The target was a bacterial DUF1905 domain-containing protein.

Target sequence: MNPNYSLARFTAILQKSTEKRGWTYVIWPESASFFGTRARVKVRASAEGEVFEGSFMPLGDGNHKLPLKGNFLELIEKEVGDQVSISILERLDTGPTCDIS

Starting antibody Fv, its heavy and light chains each numbered sequentially: VH: QVQLQETGGGLVQPGGSMKISCVTSGFNLRYYYNSWVRQSPGKGLEWVAEIQNPSNGLTTYYAPSVKGRFTVSRDDSQNMVYLQMNNLRAEDTGIYYCAQKRLDDVGLLYWGQGTTVTVSS VL: DIVLTQTPLTLPVSPGQRATISCRASQSVFYFGRNLFNWYQQKPGQPPKLLVHADFKLASGVPARFSGSGSGTDFTLTIHPVEPEDFATYYCQQAKGEVETFGGGTKLEIK

Predicted complex (target, then binder):
Amino acid sequence: MNPNYSLARFTAILQKSTEKRGWTYVIWPESASFFGTRARVKVRASAEGEVFEGSFMPLGDGNHKLPLKGNFLELIEKEVGDQVSISILERLDTGPTCDIS
Amino acid sequence: QVQLQETGGGLVQPGGSMKISCVTSGFNLRYYYNSWVRQSPGKGLEWVAEIQNPSNGLTTYYAPSVKGRFTVSRDDSQNMVYLQMNNLRAEDTGIYYCAQKRLDDVGLLYWGQGTTVTVSS
Amino acid sequence: DIVLTQTPLTLPVSPGQRATISCRASQSVFYFGRNLFNWYQQKPGQPPKLLVHADFKLASGVPARFSGSGSGTDFTLTIHPVEPEDFATYYCQQAKGEVETFGGGTKLEIK
Repeated sequence: MNPNYSLARFTAILQKSTEKRGWTYVIWPESASFFGTRARVKVRASAEGEVFEGSFMPLGDGNHKLPLKGNFLELIEKEVGDQVSISILERLDTGPTCDIS
Repeated sequence: QVQLQETGGGLVQPGGSMKISCVTSGFNLRYYYNSWVRQSPGKGLEWVAEIQNPSNGLTTYYAPSVKGRFTVSRDDSQNMVYLQMNNLRAEDTGIYYCAQKRLDDVGLLYWGQGTTVTVSS
Repeated sequence: DIVLTQTPLTLPVSPGQRATISCRASQSVFYFGRNLFNWYQQKPGQPPKLLVHADFKLASGVPARFSGSGSGTDFTLTIHPVEPEDFATYYCQQAKGEVETFGGGTKLEIK
């Protein structure tokens, strides 16, 4: 069978920060190594077969988090604590990386 | 069709208690946070309370004016949201709206028609 | 609490003209890349209706003549051109604080 064409795939657990207005997000531990940067990276991706655009946002510990919006979570029928499969389809920004300490 | 209907308002004496309810339909409540907002001629719109969804731990937040007196709760299996109001005061008088926002949105997307609570001797 | 001050309290305009409503917050409502700030329309006998939510996005079904702008503490709702169905009261709201707050309202009236 022809495999899905993607740059990378990973699974992760949906999490939410403890702050009232914190994001719902996933963490991909290999993201900085894969992208070659700890700076923000914009992507086209899919989760549970549905395509979206998102941004890997820097964490204070050198990893990224990838937020998923509430309307998209409702579409894919997922919520905090669920496992999701993410495929990275395309990197959308190619500008110079900027190190964030 | 999305519908929210508040019930249970009425006249109550100061110091009394009242429980108001919101029946929801047409959407899956587990993907939404529930808020109570009240409105009076003297204070305009006032946010009262929020209860988050079960997967986020049913976390609650209250306005300082009602904290310790009001309790928000939800029963997603029955599509119900509740507000228990104790030790009511005249300044609690108003129209109480049930309103809904999506998990990481901040705008109150769906609103009921409101139920009137009157606290008077 | 973050206090929201709306101006003006009453705004008389004629249909076809531009209406500009201001809301000033006592503290920044910016949080990790977005302003946690909303605008609502309310007509007599009805609940508020969401018009503009975070990052100045129009709610579904809201016509393009409505727009929001601003940053941090200063926000503007613009209606251009004003249509007869737009005469109503408009409220701003912030949702950054643990305690959410609304502005006092601006009544858009026919001139």

Every structure, and every verdict on whether binding rose, fell or held, was computed rather than measured.

## Trial 1: Heavy 106, light 31

Heavy Val106Ile with light Tyr31Pro came out behind the starting design, our first reference, in the prediction. The valine had only grazed target Arg21, while the tyrosine had rested against it and hydrogen-bonded to target Glu19. Proline lacks that ring and hydroxyl, a possible cost, but the variant could not be placed reliably.

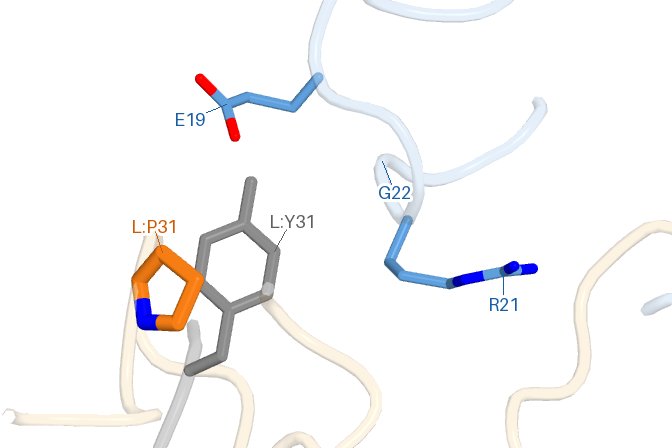
Light Tyr31Pro near target Glu19 and Arg21, with the old side chain gray, the new one orange and the target blue. Here and below, any dashes link polar atoms that lie close in one sampled model; a bond that most other predictions lack is treated as absent in the text.

## Trial 2: Heavy 31 and 105

Heavy Tyr31Lys and Asp105Phe made binding less likely, by the model. The tyrosine had lain against target Glu74 and Glu77, and the aspartate had hardly reached target Arg21. Lysine's charge might suit those glutamates, but perhaps a broad ring mattered more. No dependable structure emerged to tell us.

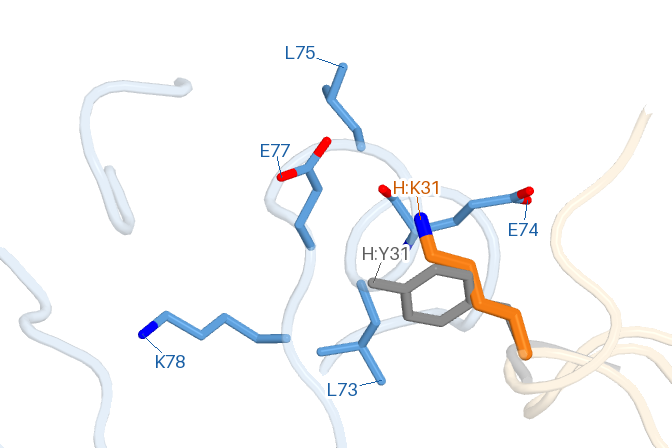
Heavy Tyr31Lys, laid onto the earlier pose, near target Glu74 and Glu77.

## Trial 3: Heavy 30 and 53

Heavy Arg30Lys with Asn53His came out about level in the prediction, so the reference stayed. The arginine had formed a salt bridge with target Glu79, which the asparagine only brushed. Lysine may have preserved the attraction, though the new geometry was uncertain.

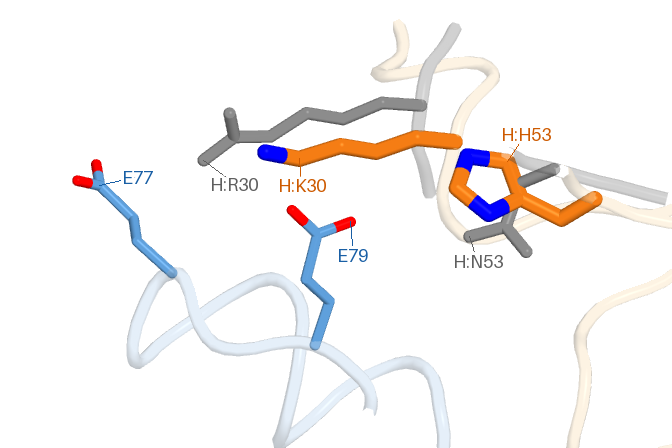
Heavy Arg30Lys and Asn53His near target Glu77 and Glu79.

## Trial 4: Heavy 104

On its own, heavy Asp104Gly fell behind in the prediction. The aspartate had touched target Lys69 and hydrogen-bonded to the backbone of target Gly70. Without a trustworthy pose, we could only infer that glycine gave up those contacts or loosened CDR-H3.

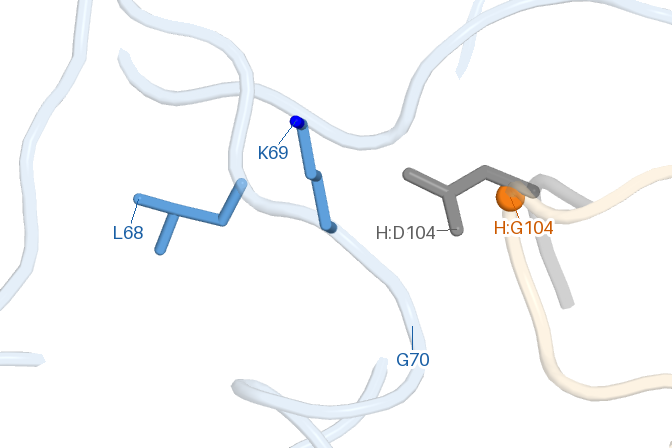
Heavy Asp104Gly near target Leu68, Lys69 and Gly70.

## Trial 5: Heavy 30, light 100

With heavy Arg30Gly and light Glu100Leu, the antibody was less likely to bind, by the model. The arginine had paired with target Glu79, and the glutamate with target Lys20 and Arg21. Neutral replacements cannot make such salt bridges, which plausibly explained the result, although the pose was unresolved.

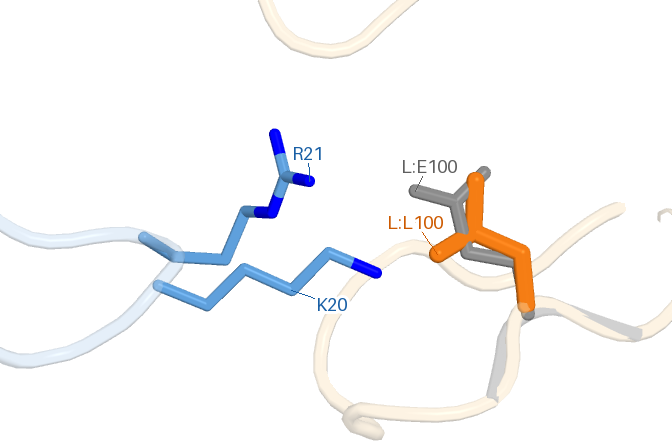
Light Glu100Leu, laid onto the earlier pose, near target Lys20 and Arg21.

## Trial 6: Heavy 55

The prediction put heavy Ser55Leu behind the reference. This CDR-H2 serine had hydrogen-bonded to target Glu79 and nestled against target Val80. Leucine, bulkier and without a hydroxyl, may have fitted poorly, but its position remained unclear.

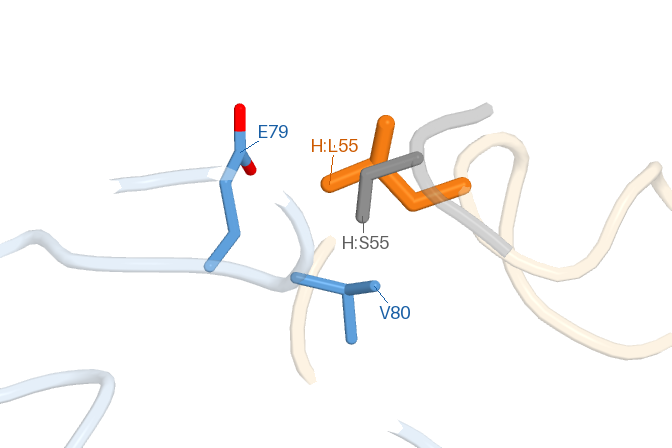
Heavy Ser55Leu near target Glu79 and Val80.

## Trial 7: Light 36 and 98

Light Leu36Met and Glu98Asp left binding about as likely, by the model, and were not kept. Methionine leaned on target Arg21 as leucine had. Aspartate retained a backbone hydrogen bond to target Lys20, and light Gly97 added another. The aspartate also gained a salt bridge to target Arg21 while heavy Glu50 lost its own, perhaps an even trade.

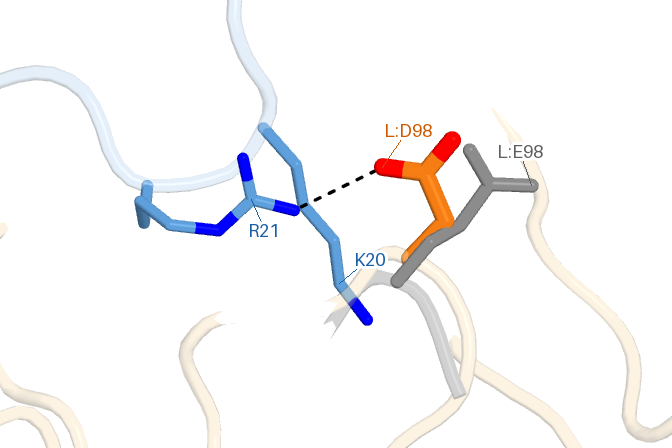
Light Glu98Asp near target Lys20 and Arg21.

## Trial 8: Heavy 28, light 98

Heavy Asn28Lys with light Glu98Asp came out ahead in the prediction and became the reference. The asparagine had made no steady contact, whereas lysine reached from CDR-H1 to form a salt bridge with target Glu77. The backbones of light Asp98 and Gly97 again bonded to target Lys20. The new charge pair was a plausible cause, though the lysine was never tested alone.

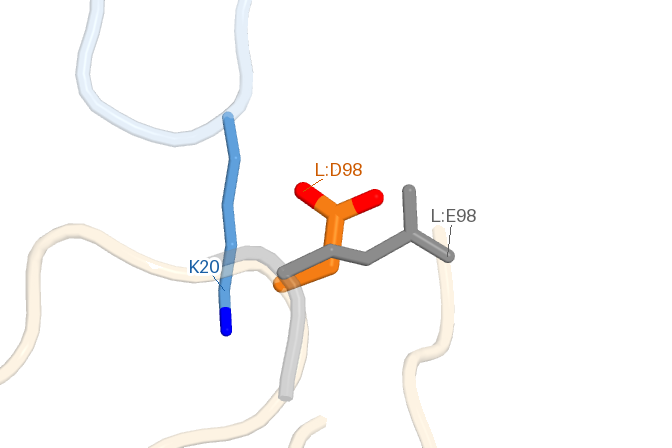
Light Glu98Asp beside target Lys20.

## Trial 9: Heavy 101

Heavy Lys101Ile made binding more likely, by the model, and was carried forward. The lysine had held a positive charge close to target Arg21. Isoleucine scarcely touched that arginine, so the benefit probably came from removing repulsion. Nearby, heavy Gln52 gained a hydrogen bond to the backbone of target Lys20, while light Gly97 lost its bond to that residue.

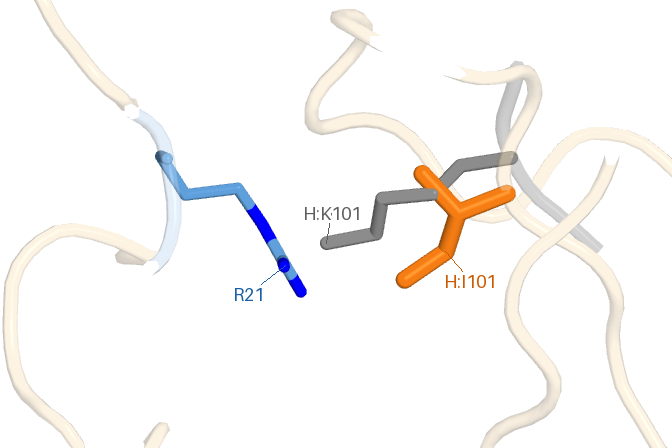
Heavy Lys101Ile beside target Arg21.

## Trial 10: Heavy 104, light 33

Heavy Asp104Asn and light Gly33Trp moved ahead in the prediction, and both were kept. By now the aspartate sat against target Trp23 and Thr24. Asparagine, whose amide can donate as well as accept hydrogen bonds, bonded to the backbone of target Thr24 and, newly, Leu68. Tryptophan covered target Met57 and Pro58, a nonpolar patch that glycine had left unused. Either replacement could have helped.

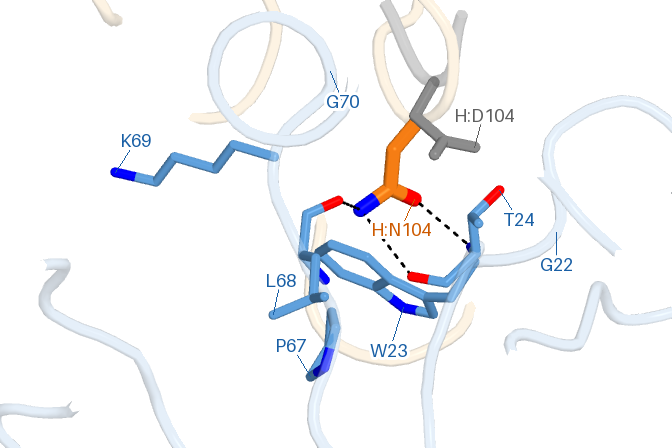
Heavy Asp104Asn near target Trp23, Thr24 and Leu68.

## Trial 11: Heavy 27 and 53

By the model, heavy Phe27Leu with Asn53His was less likely to bind. Leucine, like phenylalanine, only skimmed target Glu74, while histidine lost the hydrogen bond that asparagine had recently formed with target Glu79. Heavy Tyr31 and Tyr32 also lost some contact with the target's glutamates, suggesting a disturbed CDR-H1.

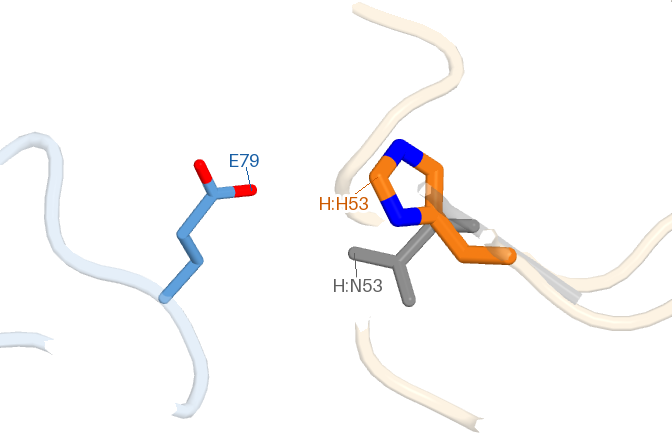
Heavy Asn53His beside target Glu79.

## Trial 12: Heavy 31, light 32

Heavy Tyr31Phe with light Phe32Asn came out ahead in the prediction, giving a new reference. On the heavy chain, phenylalanine gave up a hydrogen bond to the backbone of target Glu77 but added nonpolar contact with target Leu73, and Arg30 gained a salt bridge to that glutamate. The light-chain asparagine still touched target Trp23 but let go of Leu59 and Lys65. Heavy Arg102 also lost its bridge to target Glu74, so the contacts offered no simple explanation.

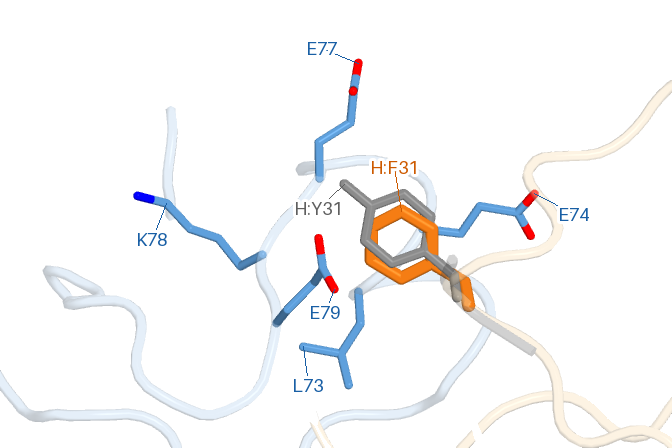
Heavy Tyr31Phe near target Leu73, Glu74 and Glu77.

## Trial 13: Heavy 53, 56 and 105, light 31

Together, heavy Asn53Pro, Asn56Arg and Asp105Glu and light Tyr31Ala made binding more likely, by the model, and all entered the reference. The long arginine kept asparagine's contact with target Lys16, reached Gly22 and hydrogen-bonded to the target backbone at Ser17 and Glu19. That may have outweighed losing the tyrosine's bond to target Glu19. Heavy positions 53 and 105 made little or no contact before or after.

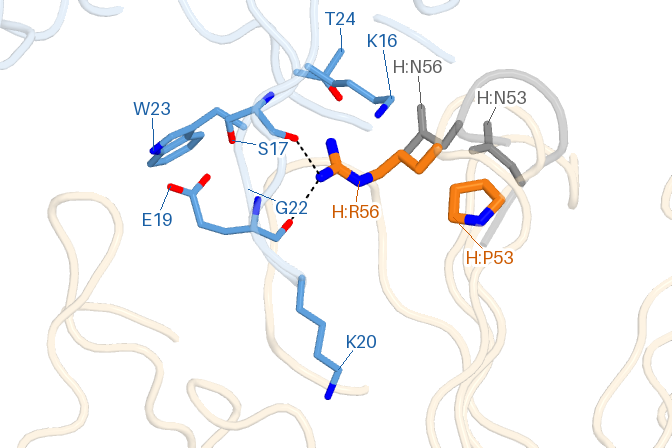
Heavy Asn56Arg and Asn53Pro with target Lys16, Ser17, Glu19 and Gly22.

## Trial 14: Heavy 28, 30 and 32, light 97

Heavy Lys28Met, Arg30Lys and Tyr32Arg with light Gly97Ser fell far behind in the prediction. Heavy positions 28 and 30 both lost their salt bridges to target Glu77, and trading the tyrosine's contacts for an arginine bridge to target Glu74 apparently did not compensate. Serine kept the backbone bond to target Lys20 that glycine had by then regained.

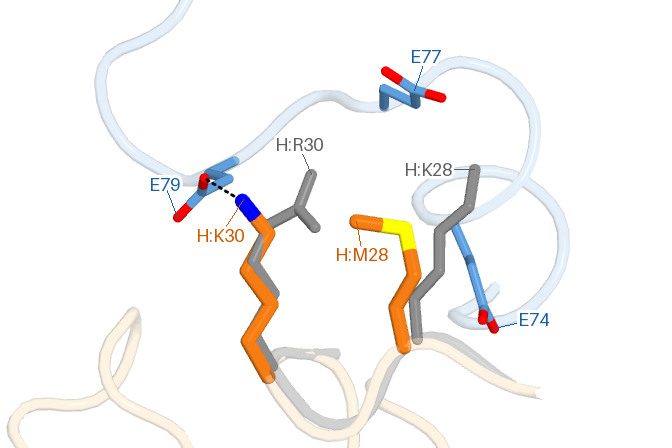
Heavy Lys28Met and Arg30Lys near target Glu74, Glu77 and Glu79.

## Trial 15: Heavy 31 and 33, light 30 and 100

Heavy Phe31Tyr and Tyr33His with light Phe30Leu and Glu100Gln left the antibody far less likely to bind, by the model. Neutral glutamine lost the salt bridges to target Lys20 and Arg21, and histidine barely reached the arginine on which tyrosine had rested. These seemed the likeliest costs, since the ring at heavy 31 kept most of its contacts and light 30 had no steady ones.

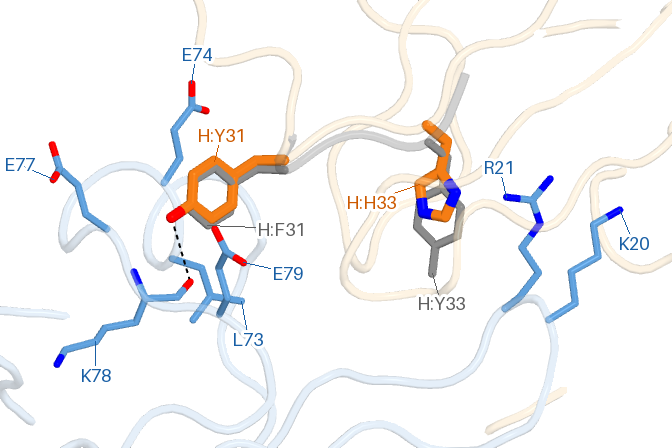
Heavy Phe31Tyr and Tyr33His with target Arg21, Leu73 and Glu77.

## Trial 16: Heavy 28 and 106

Heavy Lys28Arg and Val106Tyr came out behind in the prediction. Arginine kept the bridge to target Glu77 but lost lysine's bond to the backbone of target Glu74, while tyrosine met target Arg21 as valine had. Heavy Arg30 lost its bridge to target Glu77 and light Asn32 lost hydrogen bonds, so the larger side chains may have shifted the interface.

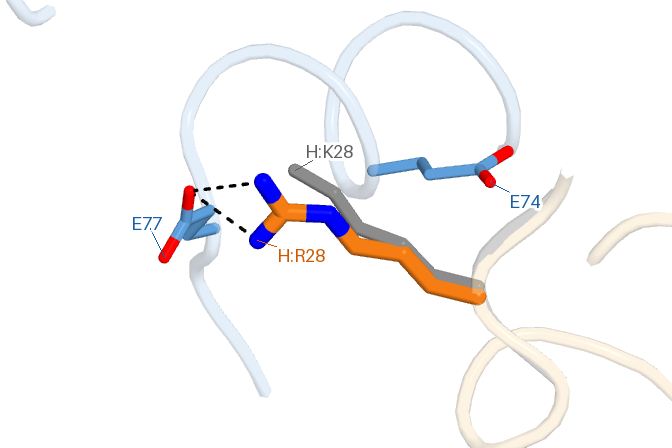
Heavy Lys28Arg near target Glu74 and Glu77.

## Trial 17: Light 32 and 97

Light Asn32Gln with Gly97Ile roughly tied in the prediction and was set aside. Glutamine still lay against target Glu19 and Trp23, though without asparagine's bond to the backbone of target Arg21. Light 97 held target Lys20 through its own backbone, which may explain why isoleucine was tolerated.

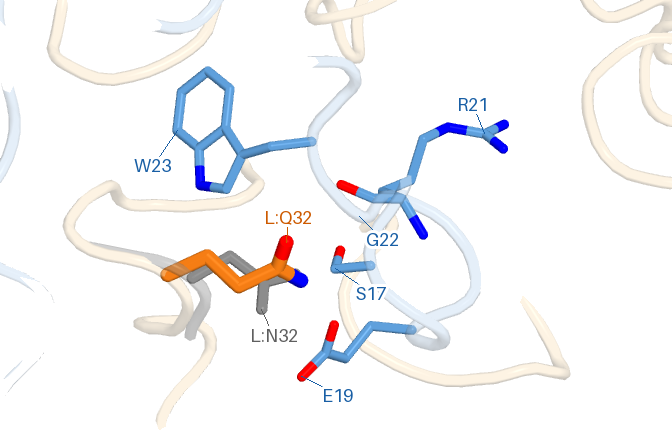
Light Asn32Gln near target Glu19, Arg21 and Trp23.

## Trial 18: Heavy 30 and 103

Heavy Arg30Thr with Leu103Arg made binding far less likely, by the model. Threonine lost the salt bridges to target Glu77 and Glu79. The new arginine kept leucine's backbone bond to target Gly70 and itself paired with target Glu79, but heavy Lys28 lost contacts with target Glu74 and Glu77. Charge supplied from CDR-H3 apparently could not replace the grip of CDR-H1.

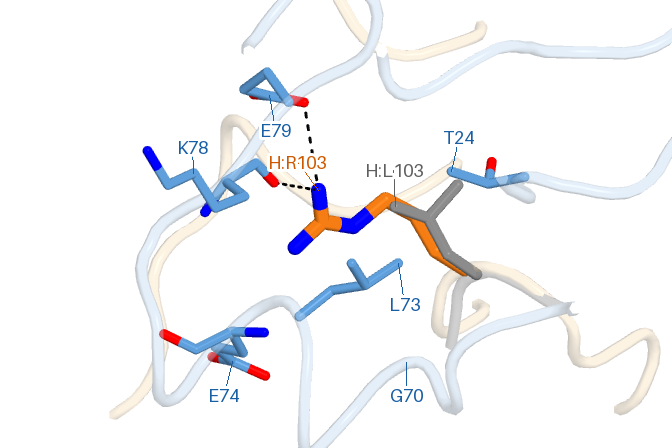
Heavy Leu103Arg near target Gly70, Leu73, Lys78 and Glu79.

## What this target wanted

The best design came from trial 13 and finished far ahead of the start in the prediction, with a confidently modelled interface. It carried heavy Asn28Lys, Tyr31Phe, Asn53Pro, Asn56Arg, Lys101Ile, Asp104Asn and Asp105Glu, and light Tyr31Ala, Phe32Asn, Gly33Trp and Glu98Asp.

Final sequence: VH: QVQLQETGGGLVQPGGSMKISCVTSGFKLRFYYNSWVRQSPGKGLEWVAEIQPPSRGLTTYYAPSVKGRFTVSRDDSQNMVYLQMNNLRAEDTGIYYCAQIRLNEVGLLYWGQGTTVTVSS VL: DIVLTQTPLTLPVSPGQRATISCRASQSVFANWRNLFNWYQQKPGQPPKLLVHADFKLASGVPARFSGSGSGTDFTLTIHPVEPEDFATYYCQQAKGDVETFGGGTKLEIK

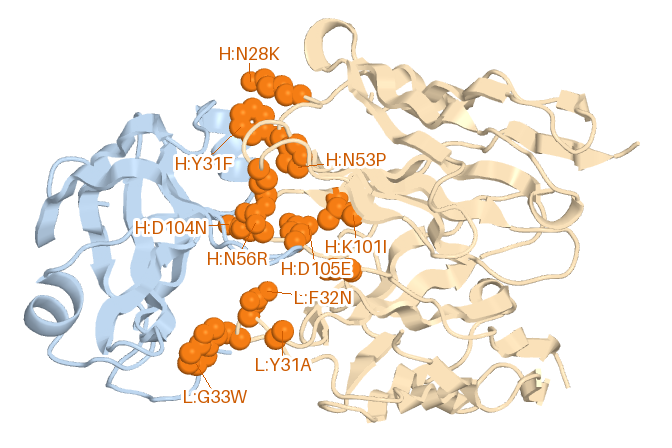
The final complex, with the target pale blue, the antibody pale orange and side chains that differ from the start as orange spheres.

The predictions favored matching charge patch by patch. Target Glu74, Glu77 and Glu79 were best met by positive heavy Lys28 and Arg30, beside aromatic rings at heavy 31 and 32. Target Lys20 and Arg21 suited acidic light Glu100 and heavy Glu50, the ring of heavy Tyr33 and an uncharged heavy 101. Around these, the favored design bonded to the target backbone through heavy Arg56 and Asn104 and covered target Met57 and Pro58 with light Trp33, although each arrived alongside other replacements.

The predictions argued against a positive charge at heavy 101, bulky leucine at heavy 55, glycine at heavy 104, and combinations that stripped the charge from heavy 28, heavy 30 or light 100.